Designing a minibinder against a phage protein

A phenylalanine near the end of the target chain is the landmark of this site, offering a binder both an aromatic ring to lean on and backbone atoms for hydrogen bonding. The target is a phage protein, possibly just one domain of it, and the binder was a helical miniprotein of 67 residues.

Target sequence: MIDNLLDGLKEGRIKAAEFGQGVDKAMKETLEGTNISAEQLQKWGQAVANGGKEGSAAMTEIAQALSEVDDETKRNELGVKLFGR

Starting binder sequence: FKELLDDFIEIAKYIKEKGKEDKEKTKKEGKKMMEKMEEKFKNDPEEAPIAKNFKGYLLDLVEELDS

Predicted complex (target, then binder):
């Protein structure tokens, strides 16, 4: 019910928030050749960790930036890392 | 996947913009849009988990309209 919905939301936000502490080497390699910088992703992760309207705006910005990634394989890989399991 | 992202972005923008005008209408219409998005991708094993996460995020946006 509501707990299941919150679990799904937390799963997505928690993964993105992890990048607020730093983007690891594997993620930097995935970001290579995209319009998404590790620095920008880190800033978005910090906003997601803070929550509230800042976090909601950051989640939307991440999704929008990801939609602009031309490499379908990288776009899917980032989507799973940022929003999936 | 791009189709799912575009749907999410459209719904998120709708909720943020329309929520300032009419919270009740936005909640009702937003939930309908979320259900359509989830239904559209529920049979895709790669996209269904992501659609569920997006729906959760969109529901969080709806809940923020009350704060």
């Amino acid at each position: 019910m509501i707990d299941n919905l919150l679990d799904g939301l937390k799963e997505g936000r928690i993964k993105a928030a992890e990048f607020g502490q730093g983007v690891d080497k594997a993620m930097k390699e995935t970001l290579e050749g995209t319009n998404i910088s590790a620095e920008q992703l880190q800033k978005w992760g910090q906003a997601v960790a803070n929550g509230g309207k800042e976090g909601s705006a950051a989640m939307t910005e991440i999704a929008q930036a990801l939609s602009e990634v031309d490499d379908e394989t990288k776009r899917n890989e980032l989507g799973v890392k940022l929003f999936g399991r | 996947f791009k189709e799912l992202l575009d749907d999410f972005i459209e719904i998120a923008k709708y909720i943020k913009e329309k929520g300032k005008e009419d919270k009740e209408k936005t909640k009702k219409e937003g939930k309908k849009m979320m259900e359509k998005m989830e239904e559209k991708f529920k049979n895709d094993p790669e996209e269904a988990p992501i659609a569920k996460n997006f729906k959760g995020y969109l529901l969080d946006l709806v809940e923020e309209l009350d704060s």

All structures and outcomes here were predicted by computer, and none was tested experimentally.

At the start, the binder's Phe1 and first helix lay against the target's Ala63, Gln64, Leu66, Ser67 and the stretch from Arg75 to Gly79. Its third helix met the target's Phe83, Ser56, Met59 and Thr60. Each mutant was made from, and compared with, the best design so far, which I call the working design. Edits always refer to the binder.

The first mutant, alanine 12 to serine, was predicted to be about as good a binder as the working design. Ala12, in the first helix, had only grazed the target's Thr60. Serine hydrogen-bonded to it, as did the binder's Lys16, but with no evident benefit, so the edit was not kept.

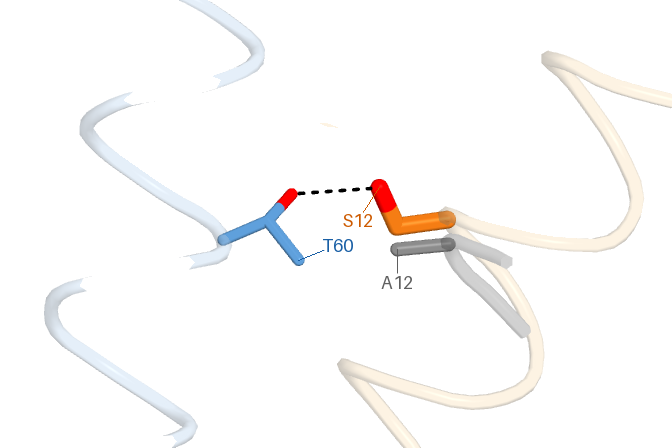
Alanine 12 to serine beside the target's Thr60, with the old side chain in gray, the new one in orange and target residues in blue. These views use one predicted model apiece and draw its polar contacts as dashes; the text counts only contacts that most of the models share.

With phenylalanine 1 to glutamine, lysine 2 to glutamine and lysine 13 to histidine, predicted affinity decreased. Phe1 had rested on the target's Leu66, Arg75, Asn76 and Gly79, while both lysines were peripheral. The mutant could not be placed reliably. Losing a hydrophobic group at position 1 is a plausible cause, though no edit was isolated.

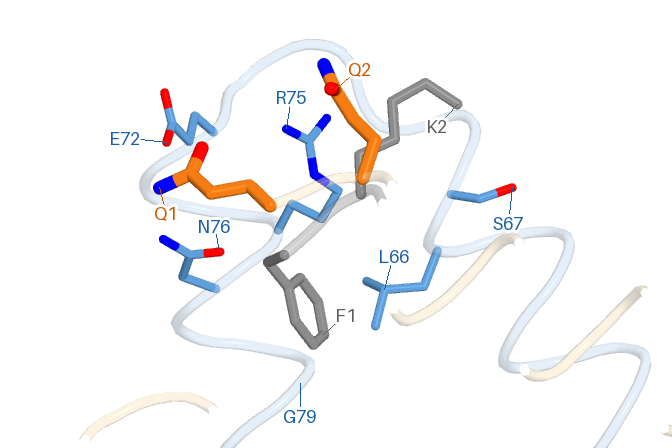
Phenylalanine 1 and lysine 2, each to glutamine, overlaid on the earlier pose near the target's Leu66, Arg75 and Asn76.

The mutant with phenylalanine 54 to histidine, leucine 59 to valine and glutamate 64 to aspartate, all in the third helix, was predicted to bind worse. Phe54 had packed against the target's Phe83 and Leu59 against the target's Leu5, while Glu64 made little contact. No dependable pose emerged, but polar histidine may be a poorer partner for an aromatic ring.

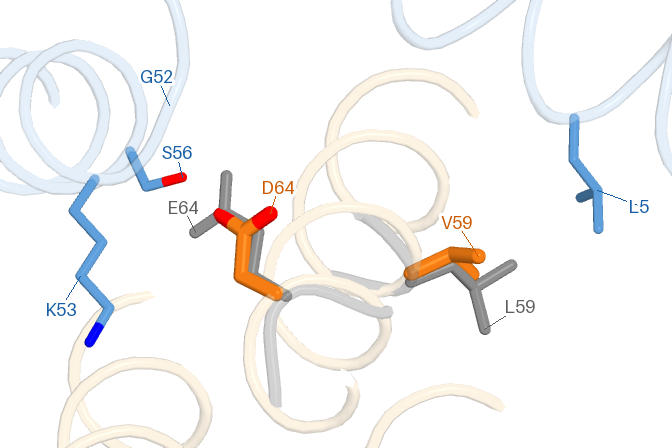
Glutamate 64 to aspartate and leucine 59 to valine, overlaid on the earlier pose near the target's Leu5, Lys53 and Ser56.

For isoleucine 9 to tyrosine with tyrosine 57 to leucine, the predicted change in binding was a decrease. Ile9 had sat on the target's Ala63 and Gln64. Tyr57 had packed on its Ser56 and Met59 and hydrogen-bonded to Ser56 and Thr60. The new pose was uncertain, so crowding at 9 and lost polarity at 57 both remained possible causes.

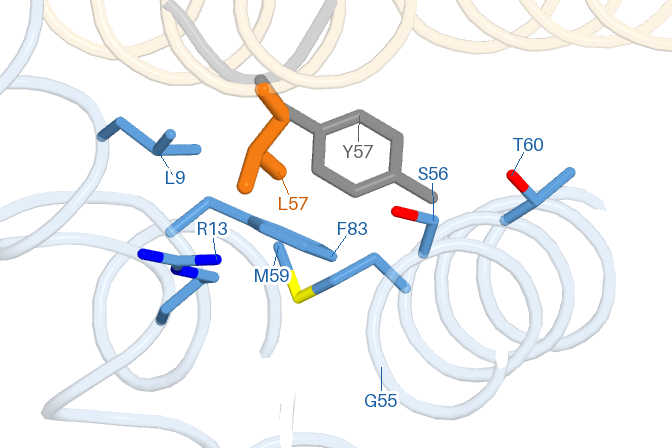
Tyrosine 57 to leucine, overlaid on the earlier pose near the target's Ser56, Met59 and Thr60.

After glycine 56 to isoleucine, the modelled complex showed essentially unchanged binding. Gly56, in the third helix, had just brushed the target's Leu5 and Leu9. The isoleucine could not be positioned with confidence, leaving the tie unexplained, and it was set aside.

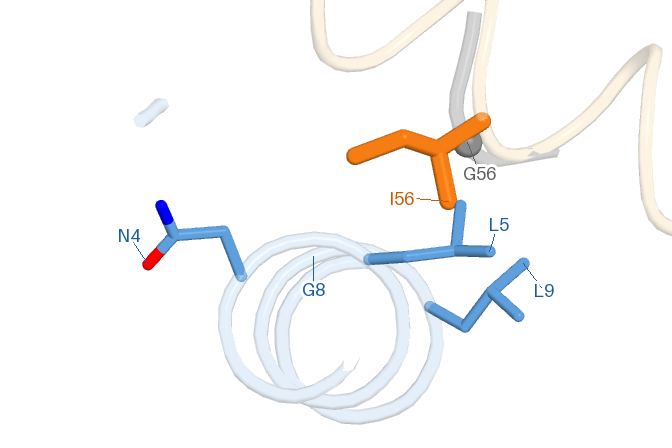
Glycine 56 to isoleucine near the target's Leu5 and Leu9.

The mutant combining asparagine 53 to leucine and glutamate 64 to valine was expected to be a weaker binder. Asn53 had hydrogen-bonded to the backbone of the target's Phe83, which a leucine side chain cannot do. That may explain it, but the pose was unreliable and the valine could have contributed.

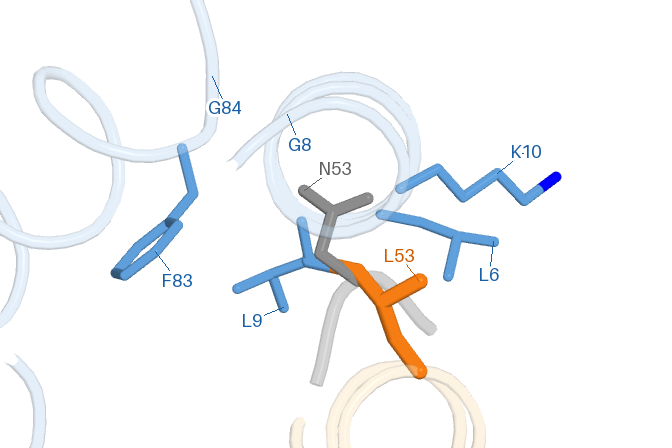
Asparagine 53 to leucine near the target's Phe83 and Gly84.

With leucine 59 to valine alone, predicted affinity was maintained. The shorter side chain lost steady contact with the target's Leu5, suggesting that this contact mattered little and that the earlier mutant containing it had suffered from its other edits. The starting sequence remained the working design.

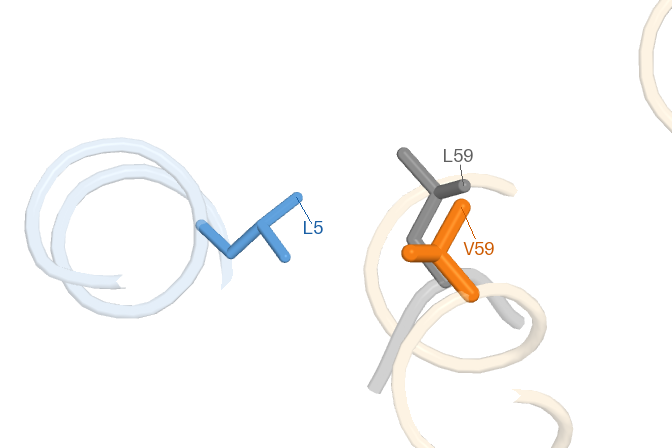
Leucine 59 to valine beside the target's Leu5.

The mutant with alanine 12 to serine, tyrosine 57 to threonine and glutamate 64 to glutamine was predicted to bind better. Thr57 kept the packing on the target's Ser56 and Met59 without tyrosine's hydrogen bonds, and Gln64 settled against the target's Lys53. Ser12 merely grazed the target's Thr60, to which the binder's Lys16 gained a hydrogen bond. Since serine alone had been neutral, I suspect the smaller residue at 57 or the neutral amide at 64, but they cannot be separated. All three edits entered the working design.

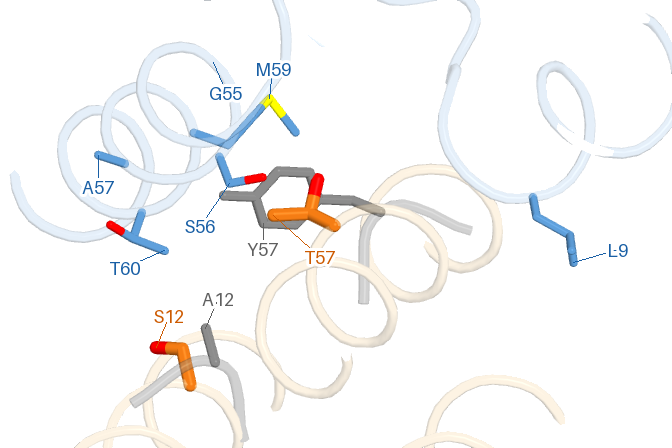
Tyrosine 57 to threonine and alanine 12 to serine near the target's Ser56, Met59 and Thr60.

For leucine 5 to lysine, isoleucine 50 to leucine and asparagine 53 to leucine, the computed change in binding was a large decrease. The binder's Leu5 had covered the target's Ala63, Leu66 and Ser67, Ile50 had packed on its Phe83 and Gly84, and Asn53 had bonded to the backbone of its Arg13 and Phe83. No credible pose remained. A charge on a hydrophobic patch, an altered shape or lost hydrogen bonds could each have been responsible.

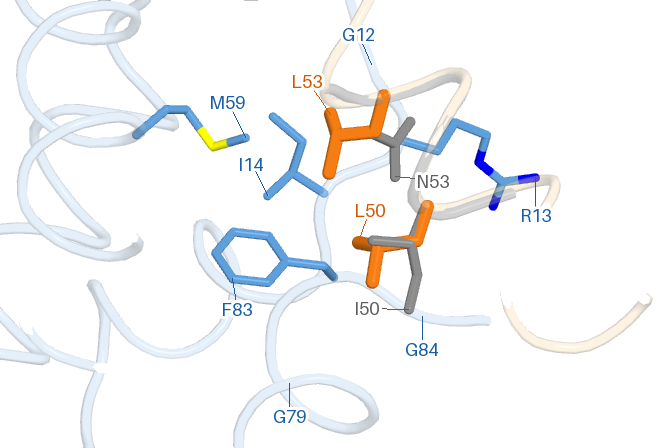
Asparagine 53 and isoleucine 50, each to leucine, overlaid on the earlier pose near the target's Arg13, Phe83 and Gly84.

After lysine 2 to tryptophan and aspartate 60 to leucine, the modelled complex showed severely impaired binding. By then Lys2 lay along the target's Arg75, and Asp60 hydrogen-bonded to the target's Ser56. Hydrophobic replacements may suit these polar surroundings poorly, although without a trustworthy pose neither could be singled out.

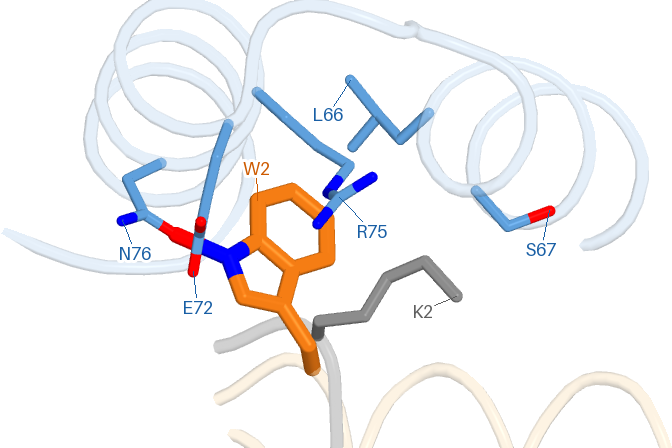
Lysine 2 to tryptophan near the target's Ser67 and Arg75.

The proline 49 to glutamate mutant was predicted to be an equally good binder. Both residues, in the third helix, packed on the target's Arg85, and no salt bridge appeared despite the opposite charges. The binder's Ile50 also lost touch with the target's Gly84. Proline stayed.

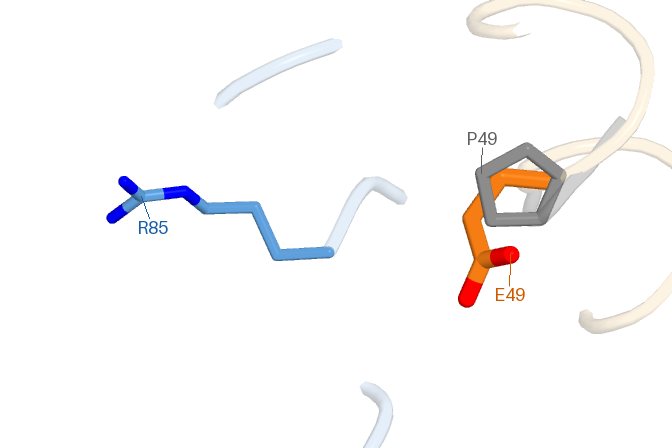
Proline 49 to glutamate beside the target's Arg85.

With asparagine 53 to lysine and glycine 56 to isoleucine, predicted affinity increased. Asn53 had bonded to the backbone of the target's Arg13 and Phe83; lysine packed on its Ile14 and bonded to the backbone of Phe83 and Gly84. Ile56 reached the target's Lys10 and Glu11. A long chain with a positive tip is well suited to the free carbonyls at a helix end, which may explain the gain. Isoleucine alone had been neutral, but in an earlier background, so the credit is uncertain. Both edits were carried forward.

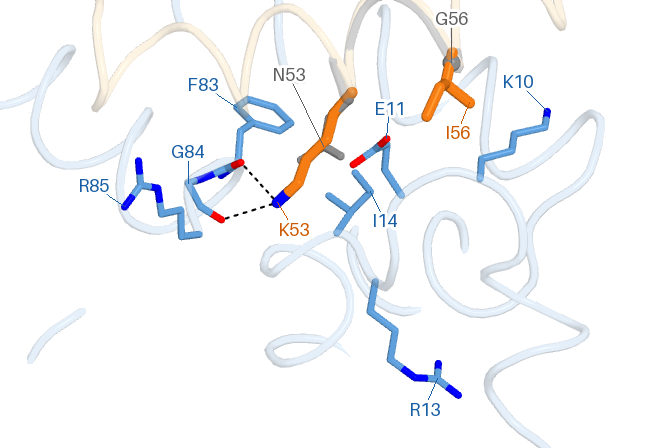
Asparagine 53 to lysine and glycine 56 to isoleucine near the target's Glu11, Ile14, Phe83 and Gly84.

The mutant with isoleucine 9 to glutamate, lysine 52 to methionine and lysine 53 to isoleucine was expected to bind far worse. These edits put a charge where Ile9 had met the target's Ala63, removed Lys52's salt bridge to the target's Glu11, and took away the amine that could bond to the target's backbone from position 53. Any might have hurt, and the mutant had no well-defined pose.

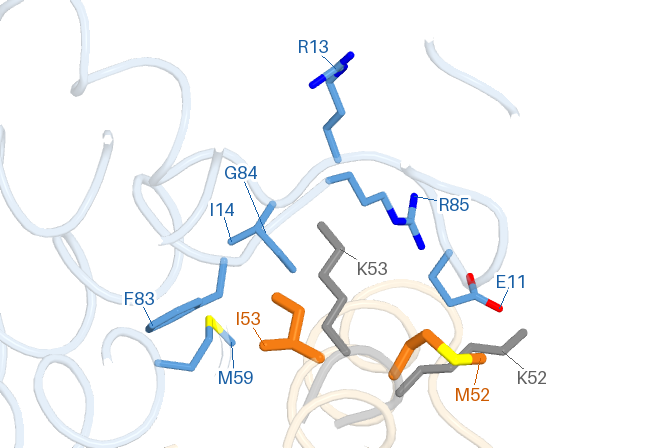
Lysine 53 to isoleucine and lysine 52 to methionine, overlaid on the earlier pose near the target's Glu11, Ile14 and Phe83.

For leucine 61 to tyrosine, the predicted change in binding was a decrease. Leu61, in the third helix, had scarcely reached the target, whereas tyrosine packed on its Ser56 and hydrogen-bonded to Thr60 and the backbone of Ser56 and Ala57. Elsewhere contacts were reshuffled, with the binder's Leu5 leaving the target's Ser67 and Pro49 leaving Arg85. The ring may have nudged the binder out of position, but the contacts gave no clear explanation.

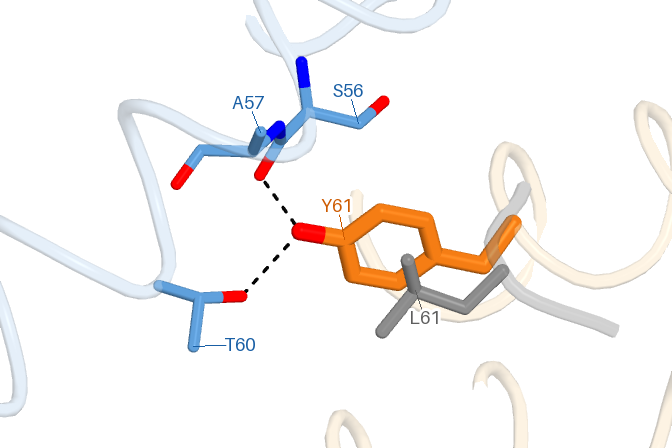
Leucine 61 to tyrosine near the target's Ser56, Ala57 and Thr60.

After isoleucine 50 to leucine alone, the modelled complex showed greatly impaired binding. Ile50 had fitted against the target's Phe83 and Gly84, and the mutant had no reliable pose. The two side chains are isomers, so branching near the backbone seems to matter here. This edit may also have contributed to the earlier drop in which it took part.

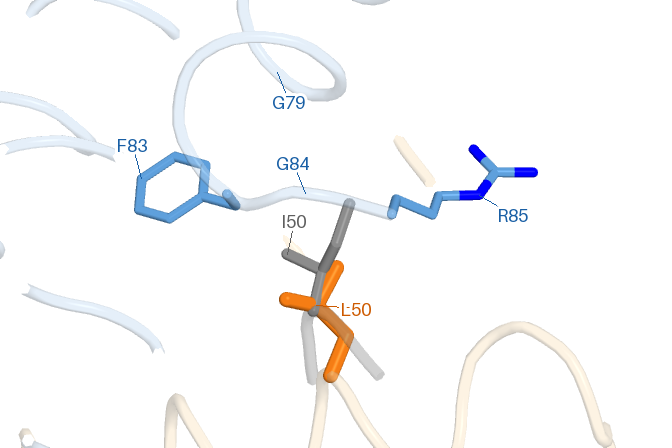
Isoleucine 50 to leucine near the target's Phe83 and Gly84.

The phenylalanine 1 to methionine mutant was predicted to be a much stronger binder. Met1, in the loop before the first helix, gave up the target's Leu66 but kept Arg75, Asn76 and Gly79. The binder's Lys2 went from packing on the target's Ser67 to hydrogen-bonding with it, its Asp6 bonded there too, and its Leu5 reached Arg75. A slimmer, flexible hydrophobic chain perhaps let the helix seat better. This became the working design.

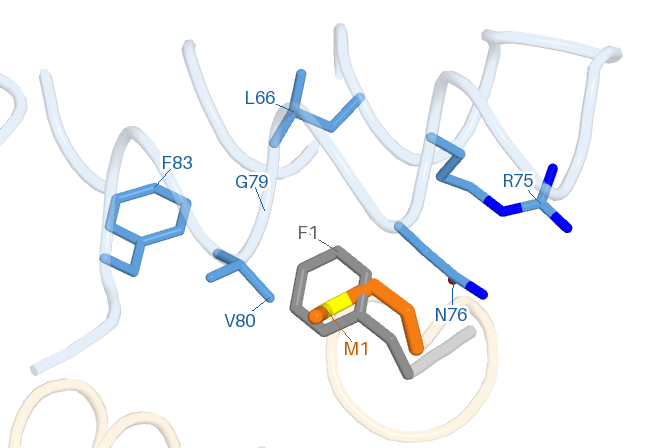
Phenylalanine 1 to methionine near the target's Leu66, Arg75, Asn76 and Gly79.

With threonine 57 to aspartate, predicted affinity fell sharply. Aspartate formed a salt bridge with the target's Arg13 and still touched Met59, but left Ser56. Despite some new contacts elsewhere, the binder's Phe8 lost the target's Thr60, Pro49 lost Arg85, and Lys53 lost its bond to the Arg13 backbone. Holding a charge against methionine probably cost more than the salt bridge returned, and threonine stayed.

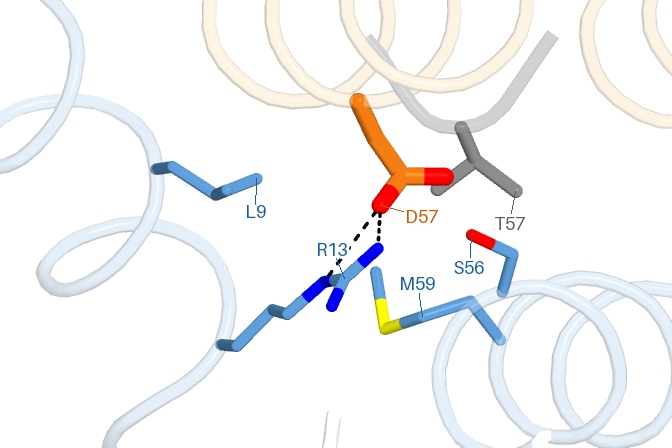
Threonine 57 to aspartate near the target's Arg13, Ser56 and Met59.

The best design overall was therefore the methionine 1 mutant, which also carried Ser12, Lys53, Ile56, Thr57 and Gln64. It had a confidently modelled interface and was predicted to bind far better than the start.

Final binder sequence: MKELLDDFIEISKYIKEKGKEDKEKTKKEGKKMMEKMEEKFKNDPEEAPIAKKFKITLLDLVEQLDS

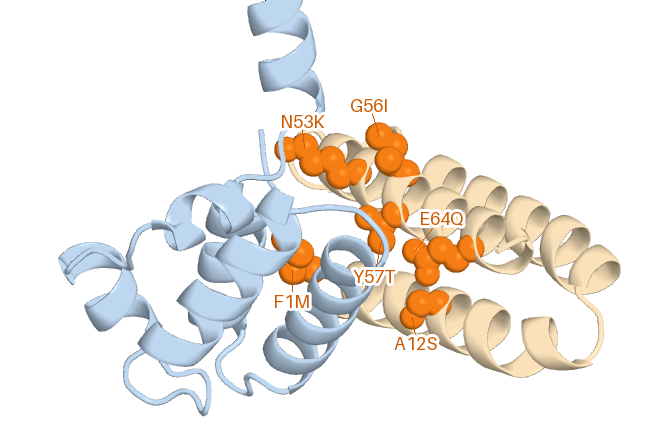
The final complex, with the target in pale blue, the binder in pale orange and side chains that differ from the start as orange spheres.

For this target, the predictions favor a flexible hydrophobic residue at binder position 1, against the target's Arg75, Asn76 and Gly79, and specifically isoleucine at 50, against its Phe83 and Gly84. Position 57 appears to want a small uncharged side chain over the target's Ser56 and Met59. With less certainty, because they changed only in groups or not at all, the predictions favor hydrophobic Leu5, Phe8 and Ile9 around the target's Ala63, Phe54 on its Phe83, a hydrogen bond donor such as lysine at 53 for the backbone there, and glutamine at 64. Polar Lys2, Asp6 and Lys16 complete the modelled interface by bonding to the target's Ser67 and Thr60.

The predictions argue against leucine at 50, aspartate at 57 and tyrosine at 61, and more tentatively against charges at 5 and 9 or hydrophobic residues at 53. An added hydrogen bond or salt bridge was not enough by itself to improve predicted binding.